The target is the thiamine biosynthesis protein ThiS, from the Terrabacteria group: MKINGQTAELVKTITLEEFLIEKNYNLSRIAVELNGVIVPKGKFAGIVLNDADCLEIVSFVGGG

The starting design is an 81-residue minibinder: SPEMERIRKALIEAAEIALKEAKEYPKAYGLIEKAYERLKVVSDDELIYVAFRIYLAAKRLMSGKAKEEALNELSKVLKVQ

Here is the predicted structure of the unmutated complex.
């Protein structure tokens, strides 16, 4: 799969929510696009990641 | 909130610079201009999504030094991980 244009390997079955938590993202200040579609935060738990998936992820920098 | 007010102001400033850099990229310019105007009026909860659209427009529709300058200004407010 790709994350922000970089190749990444999935080593287990994992949801988008689980993946973001495991990577220590702050889910309150994040935006995610999956395969060209912005994903609302309420949908993260319902999406199972695949090796073919492309993610774009941004968050706010602390203190501006 | 005061933190979100600082973020909104910083986003508006970054968007103004991104617009300047996007002058030779009509599709990016149109998208960034729309997002710039929305930054002034959307709720704090929507700020990250509006900012994201500016980032994606710059990343996908601009090139060369203009893209680098736009993304550099956005990186002062947005972390790409």
């Amino acid at each position: 799969m790709k994350i922000n244009g970089q190749t990444a390997e999935l080593v287990k079955t994992i949801t988008l929510e689980e993946f973001l938590i495991e990577k220590n993202y702050n889910l309150s200040r994040i935006a995610v696009e999956l395969n060209g579609v912005i994903v609302p935060k309420g949908k993260f738990a319902g999406i199972v990641l695949n090796d073919a998936d492309c993610l774009e992820i941004v968050s706010f920098v602390g203190g501006g | 909130s005061p933190e979100m007010e600082r973020i909104r102001k910083a986003l508006i400033e970054a968007a103004e610079i991104a617009l300047k850099e996007a002058k030779e990229y009509p599709k990016a310019y149109g998208l960034i201009e729309k997002a710039y105007e929305r930054l002034k009026v959307v709720s704090d909860d929507e700020l990250i999504y509006v900012a994201f659209r500016i980032y994606l427009a710059a990343k996908r529709l601009m090139s060369g030094k203009a893209k680098e300058e736009a993304l550099n200004e956005l990186s002062k407010v947005l972390k790409v991980q």

The site spans the target's strand residues Ala31 to Glu33 and Glu56 to Val58, plus loops bearing Ile38, Ser59, Phe60 and Val61. Binder helix 3 lies across the strands, helix 1 meets target Phe60, and the C-terminal tail pairs with the target's backbone.

All structures and outcomes here are predictions from modelled interfaces, not measurements. Each step mutates the template, meaning the best design so far. Residues are the binder's unless marked as the target's.

Step 1 changes Tyr49 to Phe and Leu78 to Val, which in terms of predicted binding is a large setback from the template. On helix 3, Phe49 lacks the hydroxyl but keeps target Ala31 and Ile38 and adds target Lys41. In the tail, Val78 keeps target Phe60 and adds target Val58. These contacts do not explain the loss.

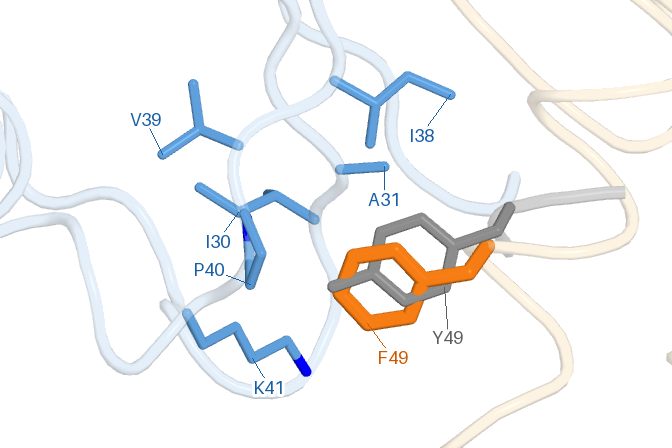
Tyr49 to Phe near target Ala31, Ile38 and Lys41, with the old side chain gray, the new orange and target residues blue. Each close-up shows one of several predicted models, with close polar atoms joined by dashes; the text goes by what most predictions agree on, which may be fewer bonds.

Step 2 changes Leu11 to Phe and Lys79 to Leu, and the effect is reduced predicted engagement. Phe11 on helix 1 still meets target Phe60, and Leu79 keeps the backbone hydrogen bond to target Ser59. However, Leu78 shifts from target Phe60 to target Val58, perhaps crowded by the new ring, and Gln81 stops resting against target Tyr25.

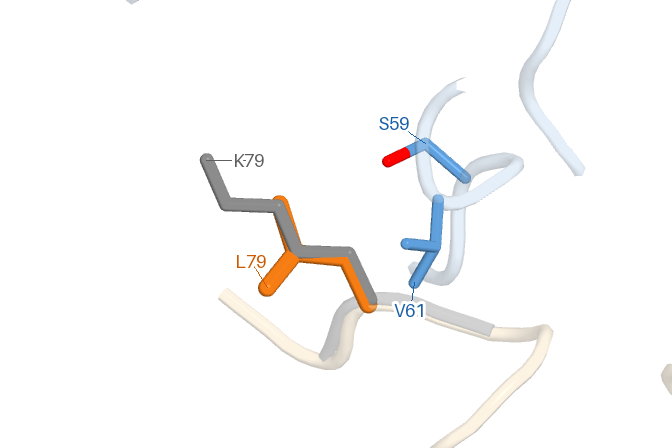
Lys79 to Leu near target Ser59 and Val61.

When step 3 introduces Ile48 to Ser and Gln81 to Leu, modelled binding is greatly weakened. The variant cannot be placed reliably. In the template, Ile48 on helix 3 nestles among target Arg29, Ile30, Ala31, Ser59 and Phe60, a largely nonpolar patch that a small, polar serine probably fills poorly. The tail mutation may also contribute.

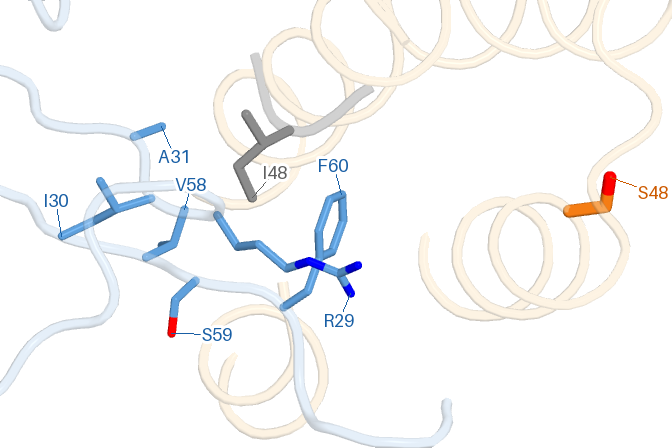
Ile48 to Ser, overlaid on the template's pose, near target Ile30, Ala31 and Phe60.

Against the template, step 4's variant, Lys79 to Thr with Gln81 to Arg, wins on predicted affinity. Thr79 keeps the backbone bond to target Ser59, and its branched side chain may favor an extended tail. Arg81 retains target Asn4 and Tyr25 and adds a hydrogen bond to the backbone of target Asn24. Both mutations enter the template.

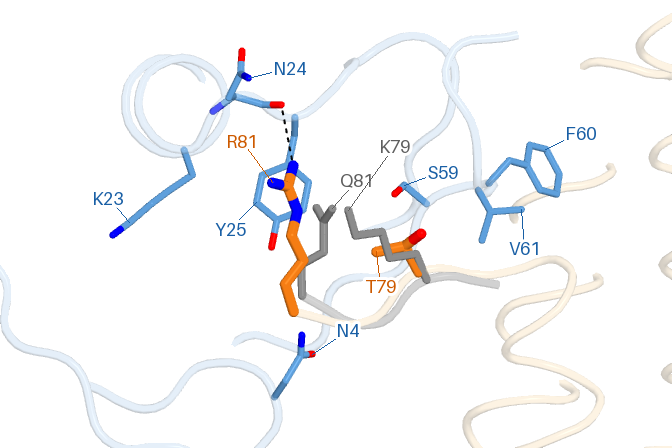
Lys79 to Thr and Gln81 to Arg near target Asn4, Asn24, Tyr25 and Ser59.

Step 5, Phe52 to Gly with Leu78 to Val, is a major retreat in computed binding. From helix 3, Phe52 spreads over the target's strands, whereas glycine only grazes target Val58. Val78 adds a contact with that valine while Tyr55 loses one. Stripping the ring from this surface is the likely cost, though Val78 also features in step 1's loss.

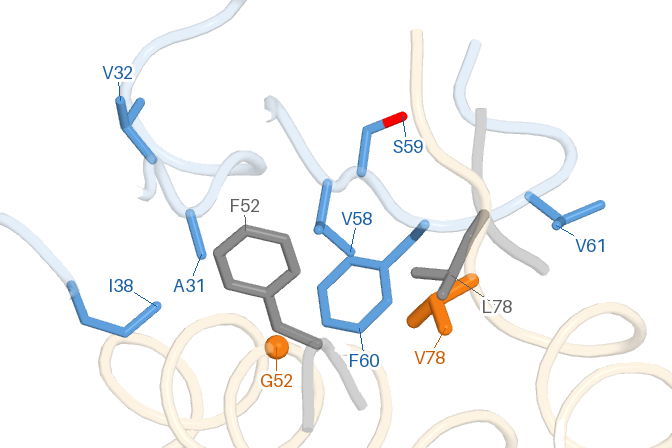
Phe52 to Gly and Leu78 to Val near target Ala31, Val58 and Phe60.

Step 6 changes Phe52 to His and Arg81 to His, leaving predicted engagement sharply reduced. The smaller, more polar His52 holds target Ala31, Glu33 and Val58 but gives up target Val32, Ile38 and Glu56. His81 trades the bond to target Asn24 for bonds to target Ile57 and Ser59, which apparently cannot compensate.

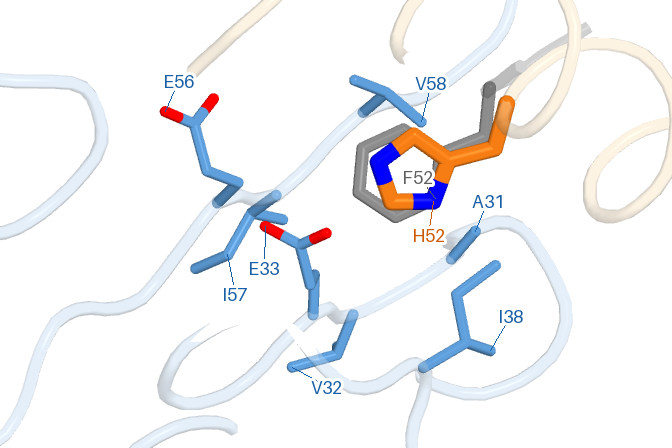
Phe52 to His near target Ala31, Glu33, Ile38 and Val58.

When Ile48 to Tyr and Arg81 to Leu are introduced in step 7, binding is predicted to be much weaker. No dependable arrangement of the complex emerges. Tyrosine may be too bulky for the space between target Ala31 and Phe60, and leucine cannot replace arginine's side-chain hydrogen bonding.

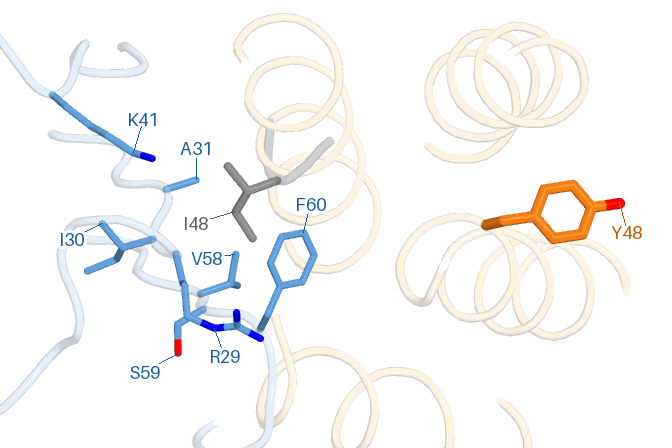
Ile48 to Tyr, overlaid on the template's pose, near target Ala31 and Phe60.

Step 8's variant, Phe52 to Trp with Arg81 to His, loses heavily on expected affinity. Trp52 sheds the same contacts as His52, and Leu56 and Lys59 both let go of target Glu56, breaking a salt bridge. The larger ring may displace helix 3, but His81, shared with step 6, could contribute to both losses.

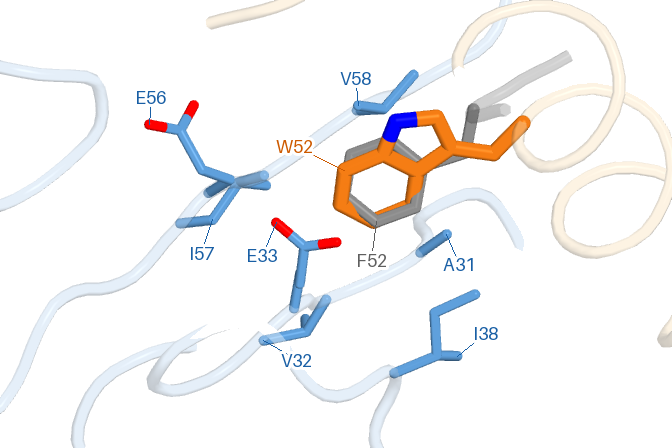
Phe52 to Trp near target Ala31, Glu33, Glu56 and Val58.

Step 9, Lys65 to Glu with Ser75 to Arg, is an improvement in predicted binding. Both sit on helix 4. Before and after, position 65 has no lasting target contact and position 75 only brushes target Val61. The contacts offer no explanation, though helix stability or longer-range electrostatics might. Both mutations are carried forward.

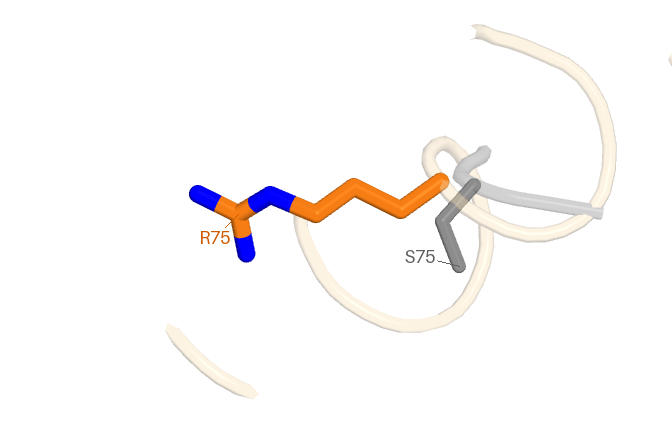
Ser75 to Arg, with no target residue near enough to draw.

Step 10 changes Phe52 to Tyr and Val77 to Ile, and the effect is improved modelled engagement. Tyr52 keeps a ring over target Ala31 and Val58 and hydrogen-bonds to target Glu33, plausibly suiting a nonpolar patch with an acidic edge. Ile77, ending helix 4, preserves the backbone bond to target Val61. Tyr49 gains a bond to the backbone of target Val39, although some other helix 3 packing lapses. Both mutations join the template, their separate shares unknown.

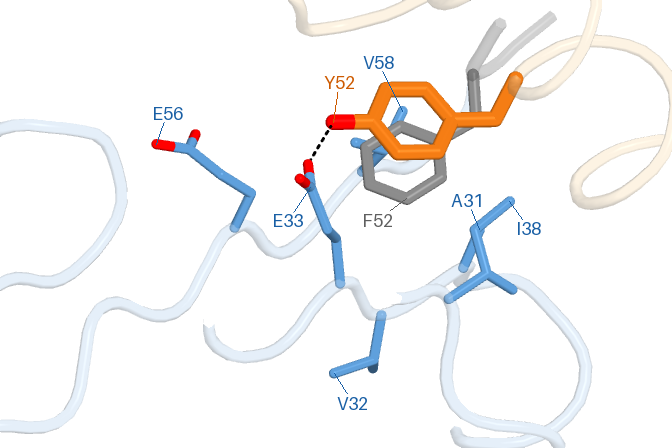
Phe52 to Tyr near target Ala31, Glu33, Ile38 and Val58.

When step 11 introduces Ile77 to Leu and Leu78 to Pro, computed binding falls steeply. The binder's position becomes uncertain. Leu78 covers target Val58 and Phe60 from between two residues that pair with the target's backbone, so proline could both reduce packing and distort that pairing.

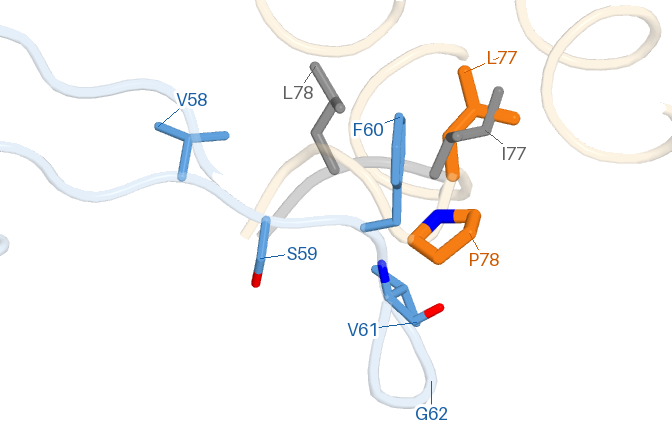
Ile77 to Leu and Leu78 to Pro, overlaid on the template's pose, near target Val58, Phe60 and Val61.

Against the template, step 12's Tyr52 to Met with Leu56 to Ile loses by a wide margin on predicted affinity. Its contacts cannot be assigned with confidence. Methionine has neither the ring nor the hydroxyl that meets target Glu33, and isoleucine may fit against target Ile38 less well than Leu56.

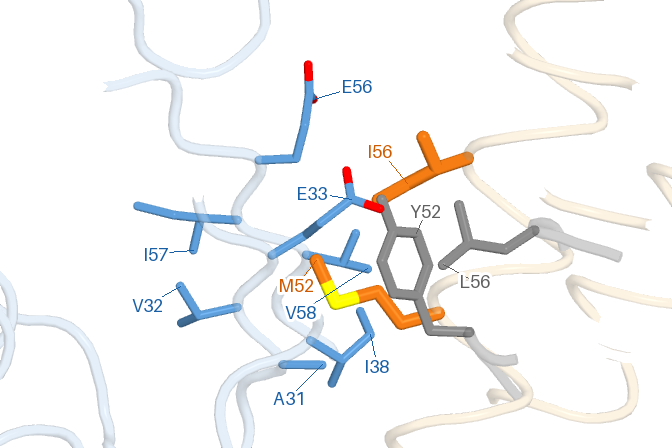
Tyr52 to Met and Leu56 to Ile near target Glu33, Ile38 and Val58.

Step 13, Tyr49 to Asp with Tyr52 to Phe, is a long way backward in modelled binding. Tyr49 lies along the target loop from Ile38 to Lys41, while the short, charged aspartate makes no persistent contact. Phe52 forfeits the bond to target Glu33, and positions 52, 53 and 56 all leave target Ile38. Since earlier templates tolerate Phe52, Asp49 is the likelier main cause.

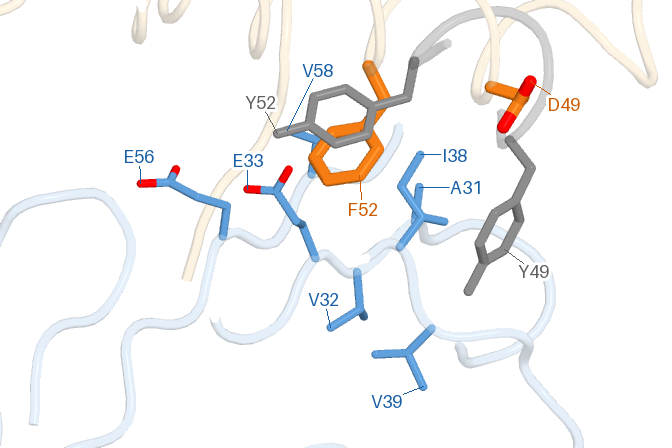
Tyr49 to Asp and Tyr52 to Phe near target Glu33, Ile38 and Val39.

Step 14 changes Ile48 to Met and Tyr49 to Trp, with greatly reduced predicted engagement. The model gives no trustworthy placement. Flexible methionine may fill the space beside target Phe60 less snugly, and tryptophan probably cannot reproduce tyrosine's bond to target Val39.

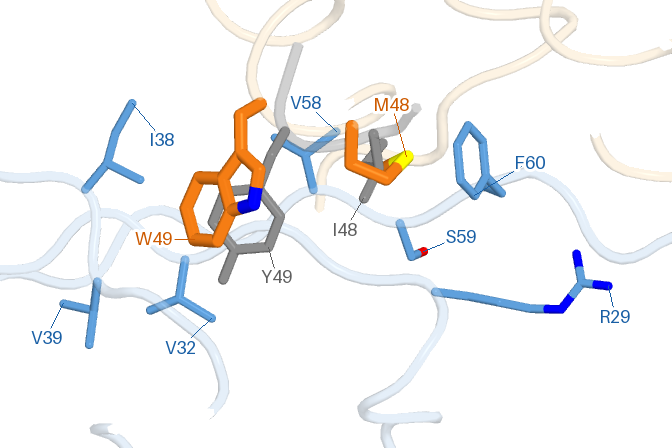
Ile48 to Met and Tyr49 to Trp near target Ile38, Val39 and Phe60.

When step 15 brings in Tyr52 to Trp and Thr79 to Val, expected binding weakens severely. Trp52 keeps the nonpolar contacts but loses target Glu33. Val79 retains backbone pairing with target Ser59 but lacks the additional hydrogen bonds that Thr79 makes to it in this template. Either missing hydroxyl, or tryptophan's bulk, could be responsible.

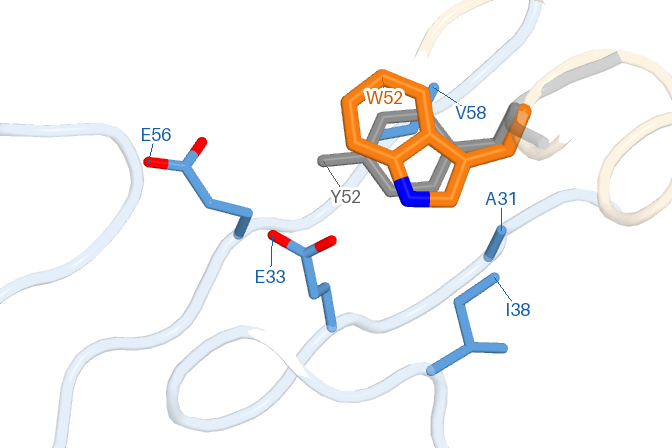
Tyr52 to Trp near target Ala31, Glu33, Ile38 and Val58.

Step 16's variant, Ile48 to Val with Arg60 to Leu, falls far behind the template on predicted affinity. It finds no convincing fit. Valine may underfill the patch around target Ala31 and Phe60, while leucine removes helix 3's salt bridge to target Glu33 and its bond to the backbone of target Gly36.

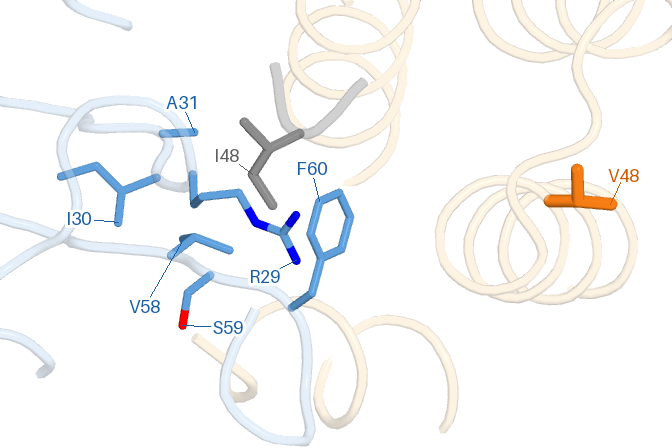
Ile48 to Val, overlaid on the template's pose, near target Ile30, Ala31 and Phe60.

The best design overall is the template from step 10: SPEMERIRKALIEAAEIALKEAKEYPKAYGLIEKAYERLKVVSDDELIYVAYRIYLAAKRLMSGEAKEEALNELRKILTVR

It carries Phe52 to Tyr, Lys65 to Glu, Ser75 to Arg, Val77 to Ile, Lys79 to Thr and Gln81 to Arg. Its interface is modelled with confidence, and it is predicted to bind far better than the start.

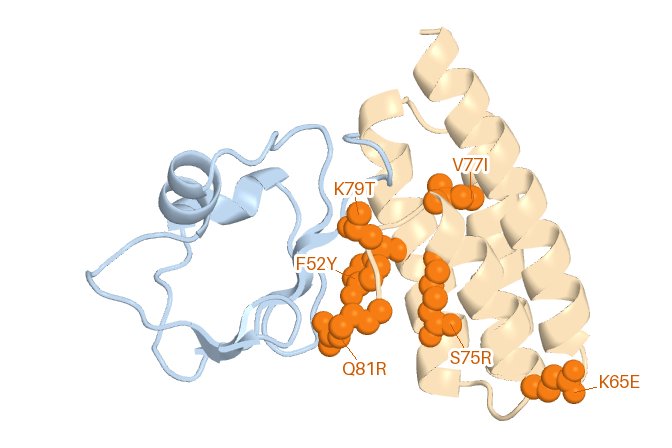
The whole final complex, with the target pale blue, the binder pale orange and mutated side chains as orange spheres.

The predictions favor a fitted nonpolar center edged with hydrogen bonds, although paired mutations make each position's preference an inference. On helix 3, they favor isoleucine at 48 against target Ala31 and Phe60, tyrosine at 49 along the target's Ile38 loop, and a six-membered aromatic ring at 52, preferably tyrosine, which joins Arg60 in engaging target Glu33. In the tail, they favor Leu78 over target Val58 and Phe60, backbone pairing from positions 77 and 79, threonine at 79 for target Ser59, and Arg81, which forms a salt bridge with target Glu56 in the final model. They disfavor reshaping position 48, replacing Tyr49 or Arg60, putting glycine, histidine, methionine or tryptophan at 52, and putting valine or proline at 78.